Nanobody mutations against a Lokiarchaeota nucleotidyltransferase domain protein

The target was a polymerase beta nucleotidyltransferase domain-containing protein from a Candidatus Lokiarchaeota archaeon: MVDSKGLRSLNDIINQIKEDFSFISENPNILGVFLYGSTIYRAHHHRSDIDVCVVTKYKKLVKAYNYIMENLNRNIHEYDIRFFKGLPLKIQGEIMENGVLVVSKNKYELYEYLFPYRKKYEDWKFKITYCM

The starting binder was a 124-residue nanobody (VHH): QVQLVESGGGLVQAGGSLRLSCAASERSISNYVMGWFRQAPGKEREFVAAINTDGSVTDYADSVKGRFTISRDNNKNTISLQMNSLKPEDTAVYYCAADYLNFARIFSGRPGHWGQGTQVTVSS

This is the structural model for those sequences.
Amino acid sequence: MVDSKGLRSLNDIINQIKEDFSFISENPNILGVFLYGSTIYRAHHHRSDIDVCVVTKYKKLVKAYNYIMENLNRNIHEYDIRFFKGLPLKIQGEIMENGVLVVSKNKYELYEYLFPYRKKYEDWKFKITYCM
Amino acid sequence: QVQLVESGGGLVQAGGSLRLSCAASERSISNYVMGWFRQAPGKEREFVAAINTDGSVTDYADSVKGRFTISRDNNKNTISLQMNSLKPEDTAVYYCAADYLNFARIFSGRPGHWGQGTQVTVSS
Repeated sequence: MVDSKGLRSLNDIINQIKEDFSFISENPNILGVFLYGSTIYRAHHHRSDIDVCVVTKYKKLVKAYNYIMENLNRNIHEYDIRFFKGLPLKIQGEIMENGVLVVSKNKYELYEYLFPYRKKYEDWKFKITYCM
Repeated sequence: QVQLVESGGGLVQAGGSLRLSCAASERSISNYVMGWFRQAPGKEREFVAAINTDGSVTDYADSVKGRFTISRDNNKNTISLQMNSLKPEDTAVYYCAADYLNFARIFSGRPGHWGQGTQVTVSS
């Protein structure tokens, strides 16, 4: 819900994502949806797109997109949807560390999928922090 | 801000090959997801292929899978589309597209940037 000043609470945004993306429970290839970016750190005062990252097992991301578009329909315009495996390592790391997991049917399967990315990110962070 | 210019289009007989190139300027494409689209006369523009920022992830429309290959060279600020086993139904204007990190905008046909297009004509 938007308050009298046009601001949306983080909880309202999370609940909107839960409702809009509830359909992923029917597709074992969609592992989870993270809220990330500037939306996490402040209430939005306008109707800008909500930044979400979809974690999918689909080898071809176009298949994941078509599935999501078919199920979101007109609501897709409320979201800036990005796919985890297509993102640069630094952004993947920021989502894993600071993102809010909003929807996931099977968190064990999600974290198992993310594990090699987390290892790669930790190695990269170590190199930039401690290497000469 | 990124500007895209396609080249390499032309007339080719069925079964032949062409290689399209897309040169980017004003900005490095190293943080851009890139794609190719095509539009045949009287039809809507359709997705052909996409590639992520370092080339590790590619996707293709079913109609071109196995025949077309998208690639990128971030040092030359270019992407390419190798088109093999061409068919008359591949005849179209081909467009290069770019978006900052966002495959979904490529797949939706709403990328942040389009090229001007290059004509490919496949004769039977």

The site was a largely hydrophobic patch around target L61, V62, Y65, I81 and F83, bordered by the charged D80 and R82 and by a stretch running from K85 to P88. The nanobody met it mainly through CDR3, with CDR2 reaching target K60, L61 and K85. Residues are numbered sequentially along each chain, without an antibody numbering scheme.

All structures here were predicted, and every gain or loss in binding was computed from them rather than measured. Each step mutated the template, meaning the best design up to that point.

Step 1, L101I, gave a predicted loss. Binder L101 in CDR3 had rested against target P88, and the isoleucine variant could not be placed reliably. The two side chains are equally large and both hydrophobic, so branching next to the backbone may have been the difficulty.

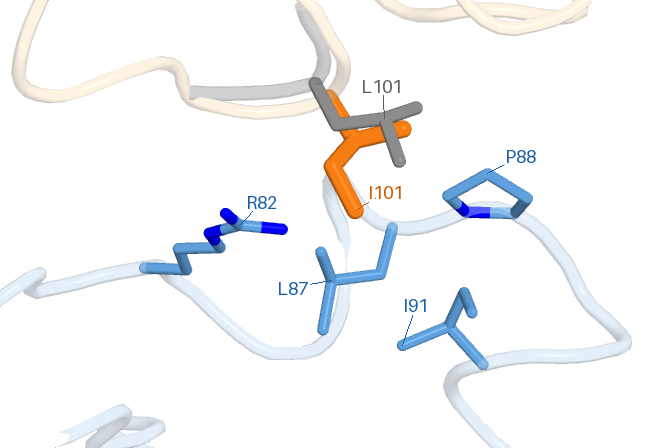
L101I near target R82, L87, P88 and I91, with the old side chain gray, the new one orange and target residues blue. In every panel, a dashed line is a polar contact in that particular model; some don't hold up in repeat predictions, and the text doesn't count them.

Step 2 tried L101R+F103I, and the predicted loss was large. In the template, L101 lay on target P88 and F103 on target L61 and G86, but the variant had no dependable pose. Either the charge at a nonpolar contact or the removal of the ring could have been responsible.

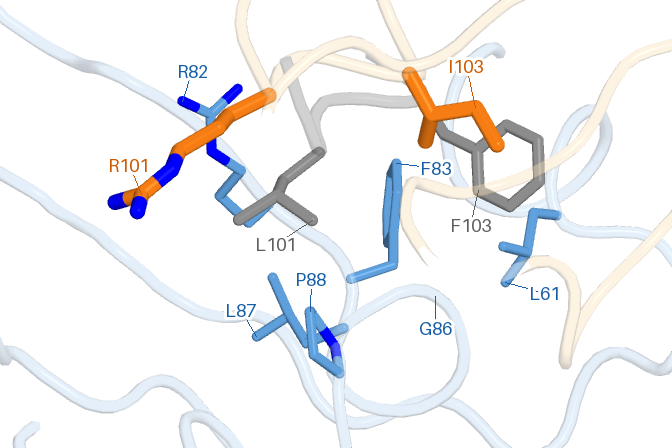
L101R+F103I with target L61, R82, F83, G86, L87 and P88.

In step 3, Y100R brought a predicted loss. Binder Y100 had only grazed target R82, and the variant's placement was uncertain. Repulsion between the two arginines is a possible cause.

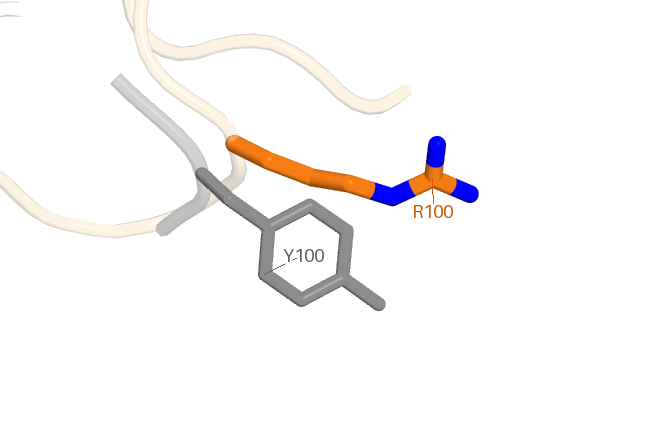
Y100R, with no target residue close enough to draw.

Step 4, Y100H+A104F, produced a large predicted gain and became the template. Binder H100 skimmed target R82 much as the tyrosine had. At binder position 104, alanine had reached only target Y65 and I81, whereas phenylalanine kept both and added I68, M69 and F83. The ring probably filled a hydrophobic hollow between the target's helix and strand, although this step alone could not divide the credit between the two mutations.

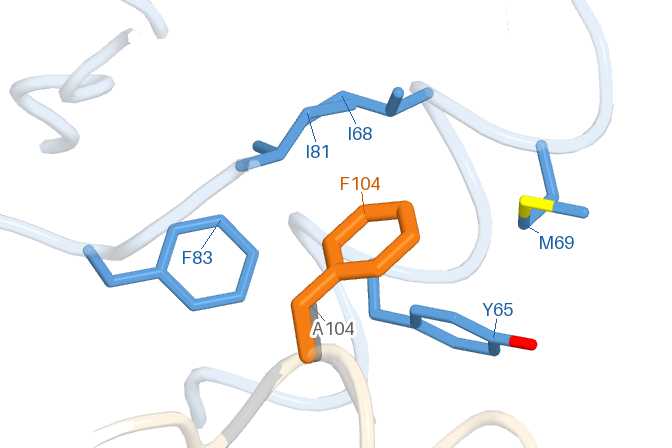
A104F among target Y65, I68, M69, I81 and F83.

V33T, in step 5, gave a predicted gain and was carried forward, so the template now held V33T+Y100H+A104F. Neither valine nor the similarly shaped but more polar threonine kept a lasting contact with the target from this CDR1 position. The contacts therefore did not explain the gain.

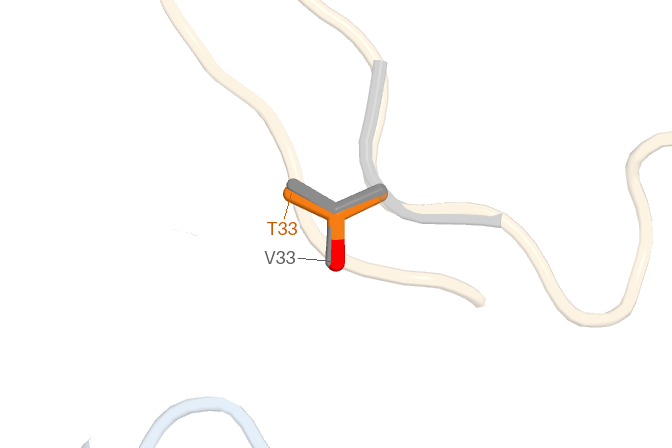
V33T, with no target residue within drawing range.

Step 6 combined N102H+F103M for a large predicted loss. Binder N102 had hydrogen-bonded to target D80 and the backbone of target I81 while leaning on R82. Histidine still engaged target D80 and R82 but gave up the backbone bond, and methionine at 103 held target L61 but let go of G86. The short amide may suit the strand's geometry better than a ring, though either mutation could have done the damage.

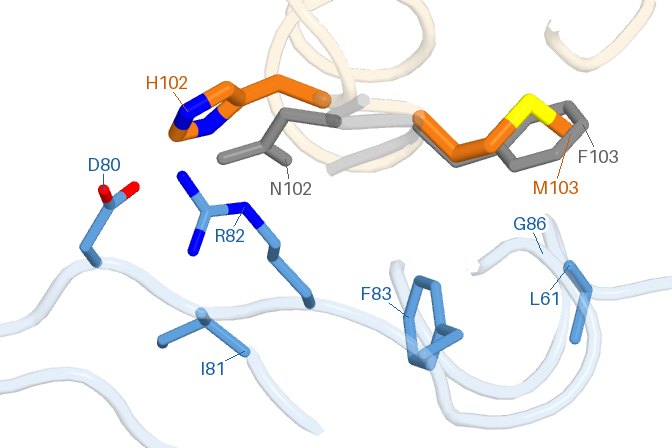
N102H+F103M with target L61, D80, I81, R82, F83 and G86.

With F107M in step 7 came a large predicted loss. The CDR3 phenylalanine had nestled among target L61, V62, Y65 and F83. Methionine kept the first three but missed F83, and binder F103 also lost its contact with target G86. A broad, rigid ring seemed to fill this space, and perhaps brace the loop, better than a flexible chain.

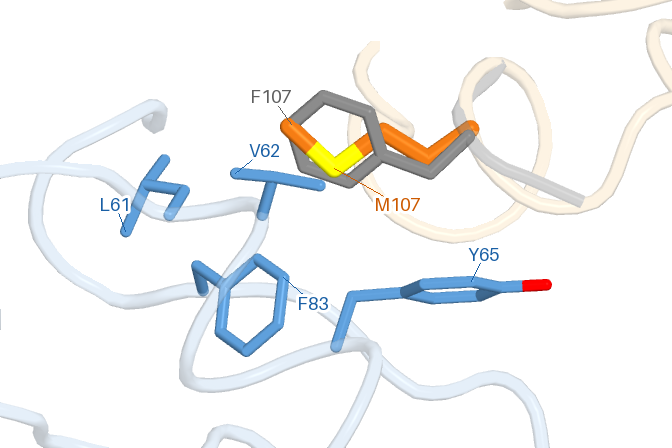
F107M against target L61, V62, Y65 and F83.

Step 8, F103L, left predicted binding about level, and the template kept F103. Leucine only brushed target L61 and G86, where the ring had sat firmly, but binder N52 gained a hydrogen bond to the backbone of target G86. That bond may have offset the looser packing.

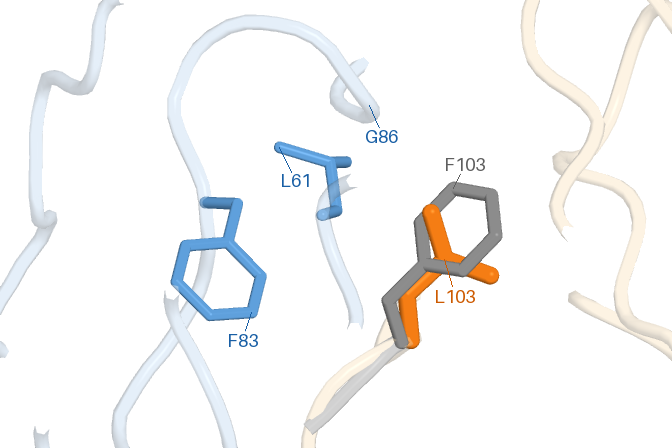
F103L beside target L61, F83 and G86.

Step 9, L101K+F107Y, resulted in a large predicted loss. No trustworthy pose emerged to compare with the old contacts of L101 on target P88 and F107 in the hydrophobic patch. Both mutations put polar groups where nonpolar ones had been, which plausibly made them costlier to bury.

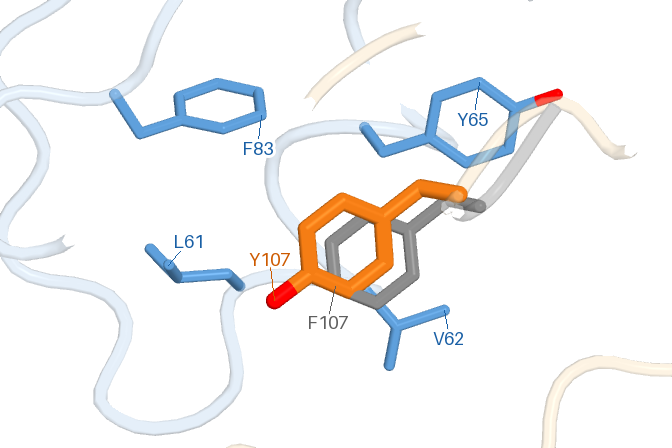
F107Y with target L61, V62, Y65 and F83.

In step 10, N52W+L101Y led to a large predicted loss. Binder N52 in CDR2 had sat against target G86, near the contact between binder L101 and target P88. The variant could not be positioned with confidence, so crowding of this edge by two bulky rings remains only a guess.

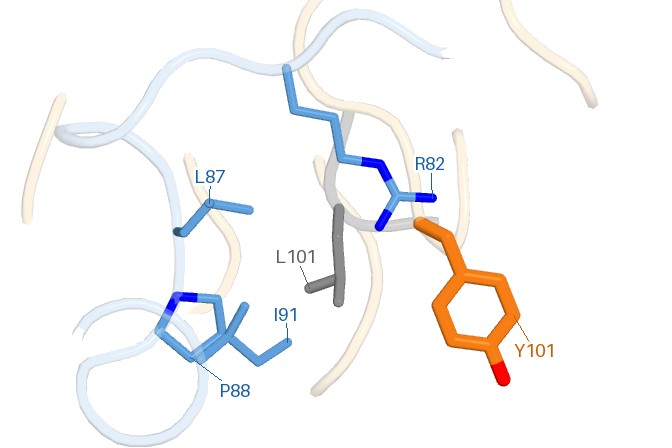
L101Y laid onto the template's pose, with target R82, L87, P88 and I91.

Step 11 made the single mutation S108L, at a large predicted loss. The serine in CDR3 had touched target Y65, while leucine found no consistent partner. There may be room for only a small residue here, in which case extra hydrophobic surface offers nothing.

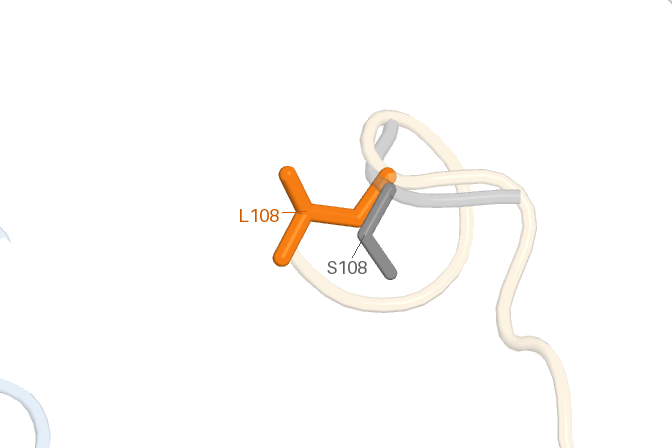
S108L with the old binder laid onto the new pose and no target residue near enough to draw.

For step 12, V57I+F104A, the outcome was a large predicted loss. Isoleucine at binder 57 met target K85 just as valine had, but alanine at 104 surrendered target I68, M69 and F83. Binder N52 also slipped off target G86, and binder N102 lost both its bond to the target I81 backbone and its contact with R82. Removal of the ring looked the likelier cause.

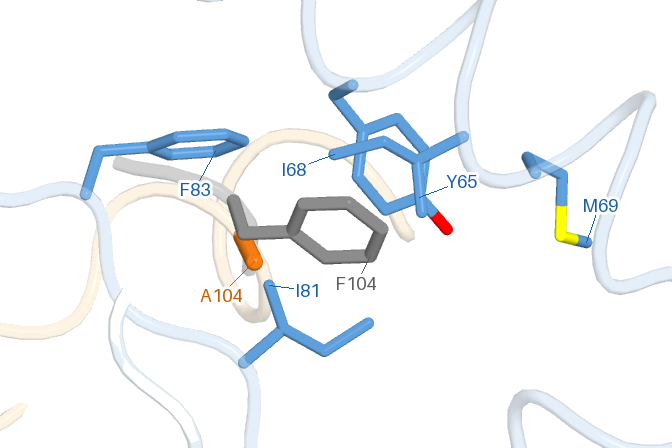
F104A with target Y65, I68, M69, I81 and F83.

Step 13 applied F104A alone and also showed a large predicted loss. Alanine again reached only target Y65 and I81, and binder N102 again lost its hydrogen bond to the target I81 backbone. With H100 still present, this isolated the value of F104. The ring apparently both filled the hollow and helped hold the neighbouring part of CDR3 against the target strand.

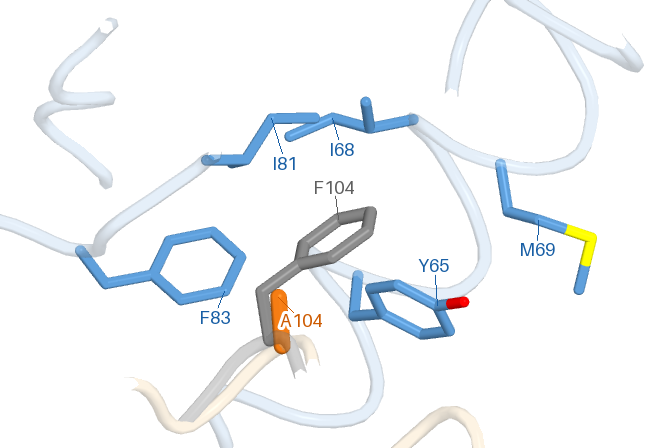
F104A as a single mutation, facing target Y65, I68, M69, I81 and F83.

T53P+L101V, in step 14, caused a large predicted loss. Both binder residues had faced target P88, T53 lightly and L101 closely, and the variant had no reliable placement. Proline might have distorted CDR2, or the shorter, branched valine might have fitted poorly where isoleucine had already fallen short.

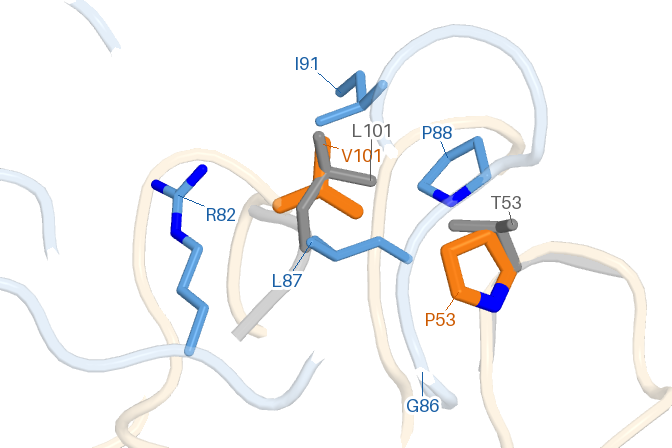
T53P+L101V laid onto the template's pose, with target R82, G86, L87, P88 and I91.

Step 15, L101T+F107Y, came out as a large predicted loss. Threonine stayed on target P88 and added a hydrogen bond to target R82, while tyrosine retained all the partners of F107, so the contacts did not account for the result. One possibility is that burying the new hydroxyl groups cost more than the bond repaid.

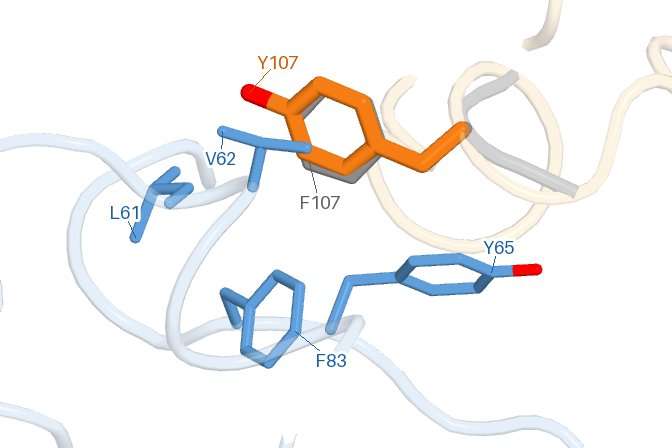
F107Y amid target L61, V62, Y65 and F83.

In step 16, N52L+F104W incurred a large predicted loss, and its pose was uncertain. The hollow that had held F104, lined by target Y65, I68, M69, I81 and F83, may be too tight for tryptophan. Leucine in place of binder N52, against target G86, could also have contributed.

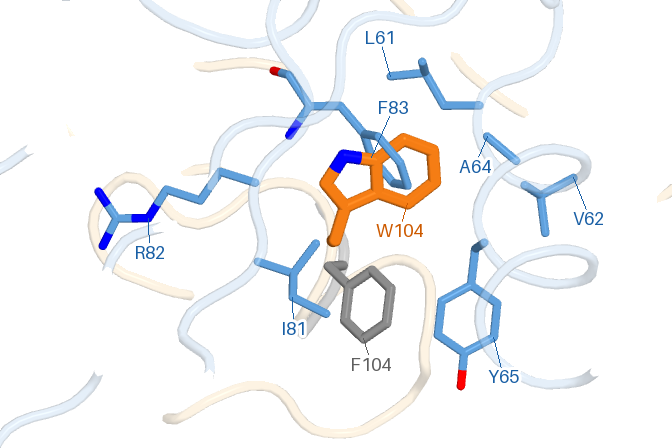
F104W laid onto the template's pose, with target L61, V62, A64, Y65, I81, R82 and F83.

Step 17, F103I, gave a large predicted loss. Where phenylalanine had pressed on target L61 and G86, isoleucine made only glancing contact with L61 and F83. Binder K65 no longer sat close to the like-charged target K60, but any relief was evidently too little. Since leucine had been tolerated at 103, the trouble was probably isoleucine's branching near the backbone more than the missing ring.

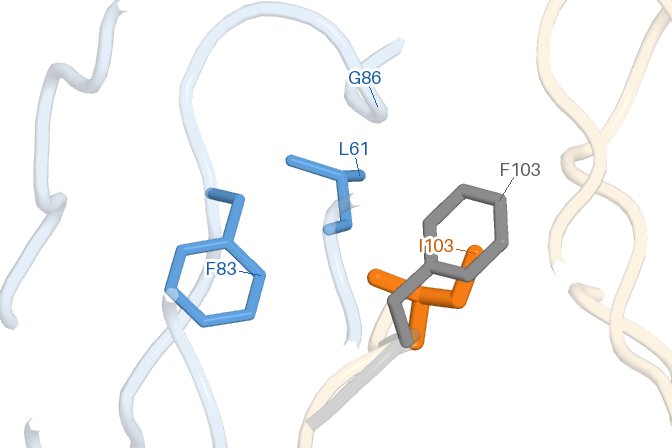
F103I next to target L61, F83 and G86.

The best design was the template from step 5, V33T+Y100H+A104F, with a confidently modelled interface and a large predicted gain over the start: QVQLVESGGGLVQAGGSLRLSCAASERSISNYTMGWFRQAPGKEREFVAAINTDGSVTDYADSVKGRFTISRDNNKNTISLQMNSLKPEDTAVYYCAADHLNFFRIFSGRPGHWGQGTQVTVSS

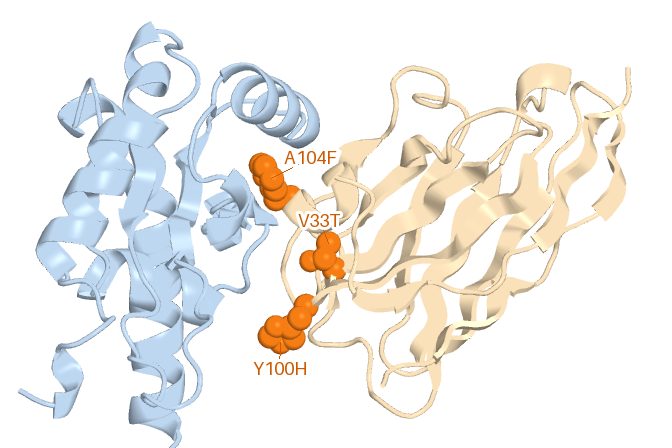
The whole final complex, with the target pale blue, the binder pale orange and the side chains changed by V33T+Y100H+A104F as orange spheres.

Against this target, the predictions favored a CDR3 that set two phenylalanines into the hydrophobic patch: F104 among target Y65, I68, M69, I81 and F83, and F107 among target L61, V62, Y65 and F83. Around them they favored leucine at 101 on target P88, asparagine at 102 bonding to target D80 and the I81 backbone, phenylalanine or leucine at 103, and the small serine at 108. Threonine was preferred to valine at 33 for no visible reason, and H100 was never tested alone. The final model also had salt bridges from binder D62 to target K60 and from binder R105 to target D80, and hydrogen bonds from binder D59 to the target backbone at L61 and V62, none of them probed by mutation.

The predictions argued against alanine at binder 104, methionine at 107, isoleucine at 101 or 103, arginine at 100 and leucine at 108. Tryptophan at 104, tyrosine at 107, histidine at 102, bulkier residues at 52 and the other replacements tried for L101 also appeared in designs with large predicted losses, but only in pairs, so the case against each is less certain.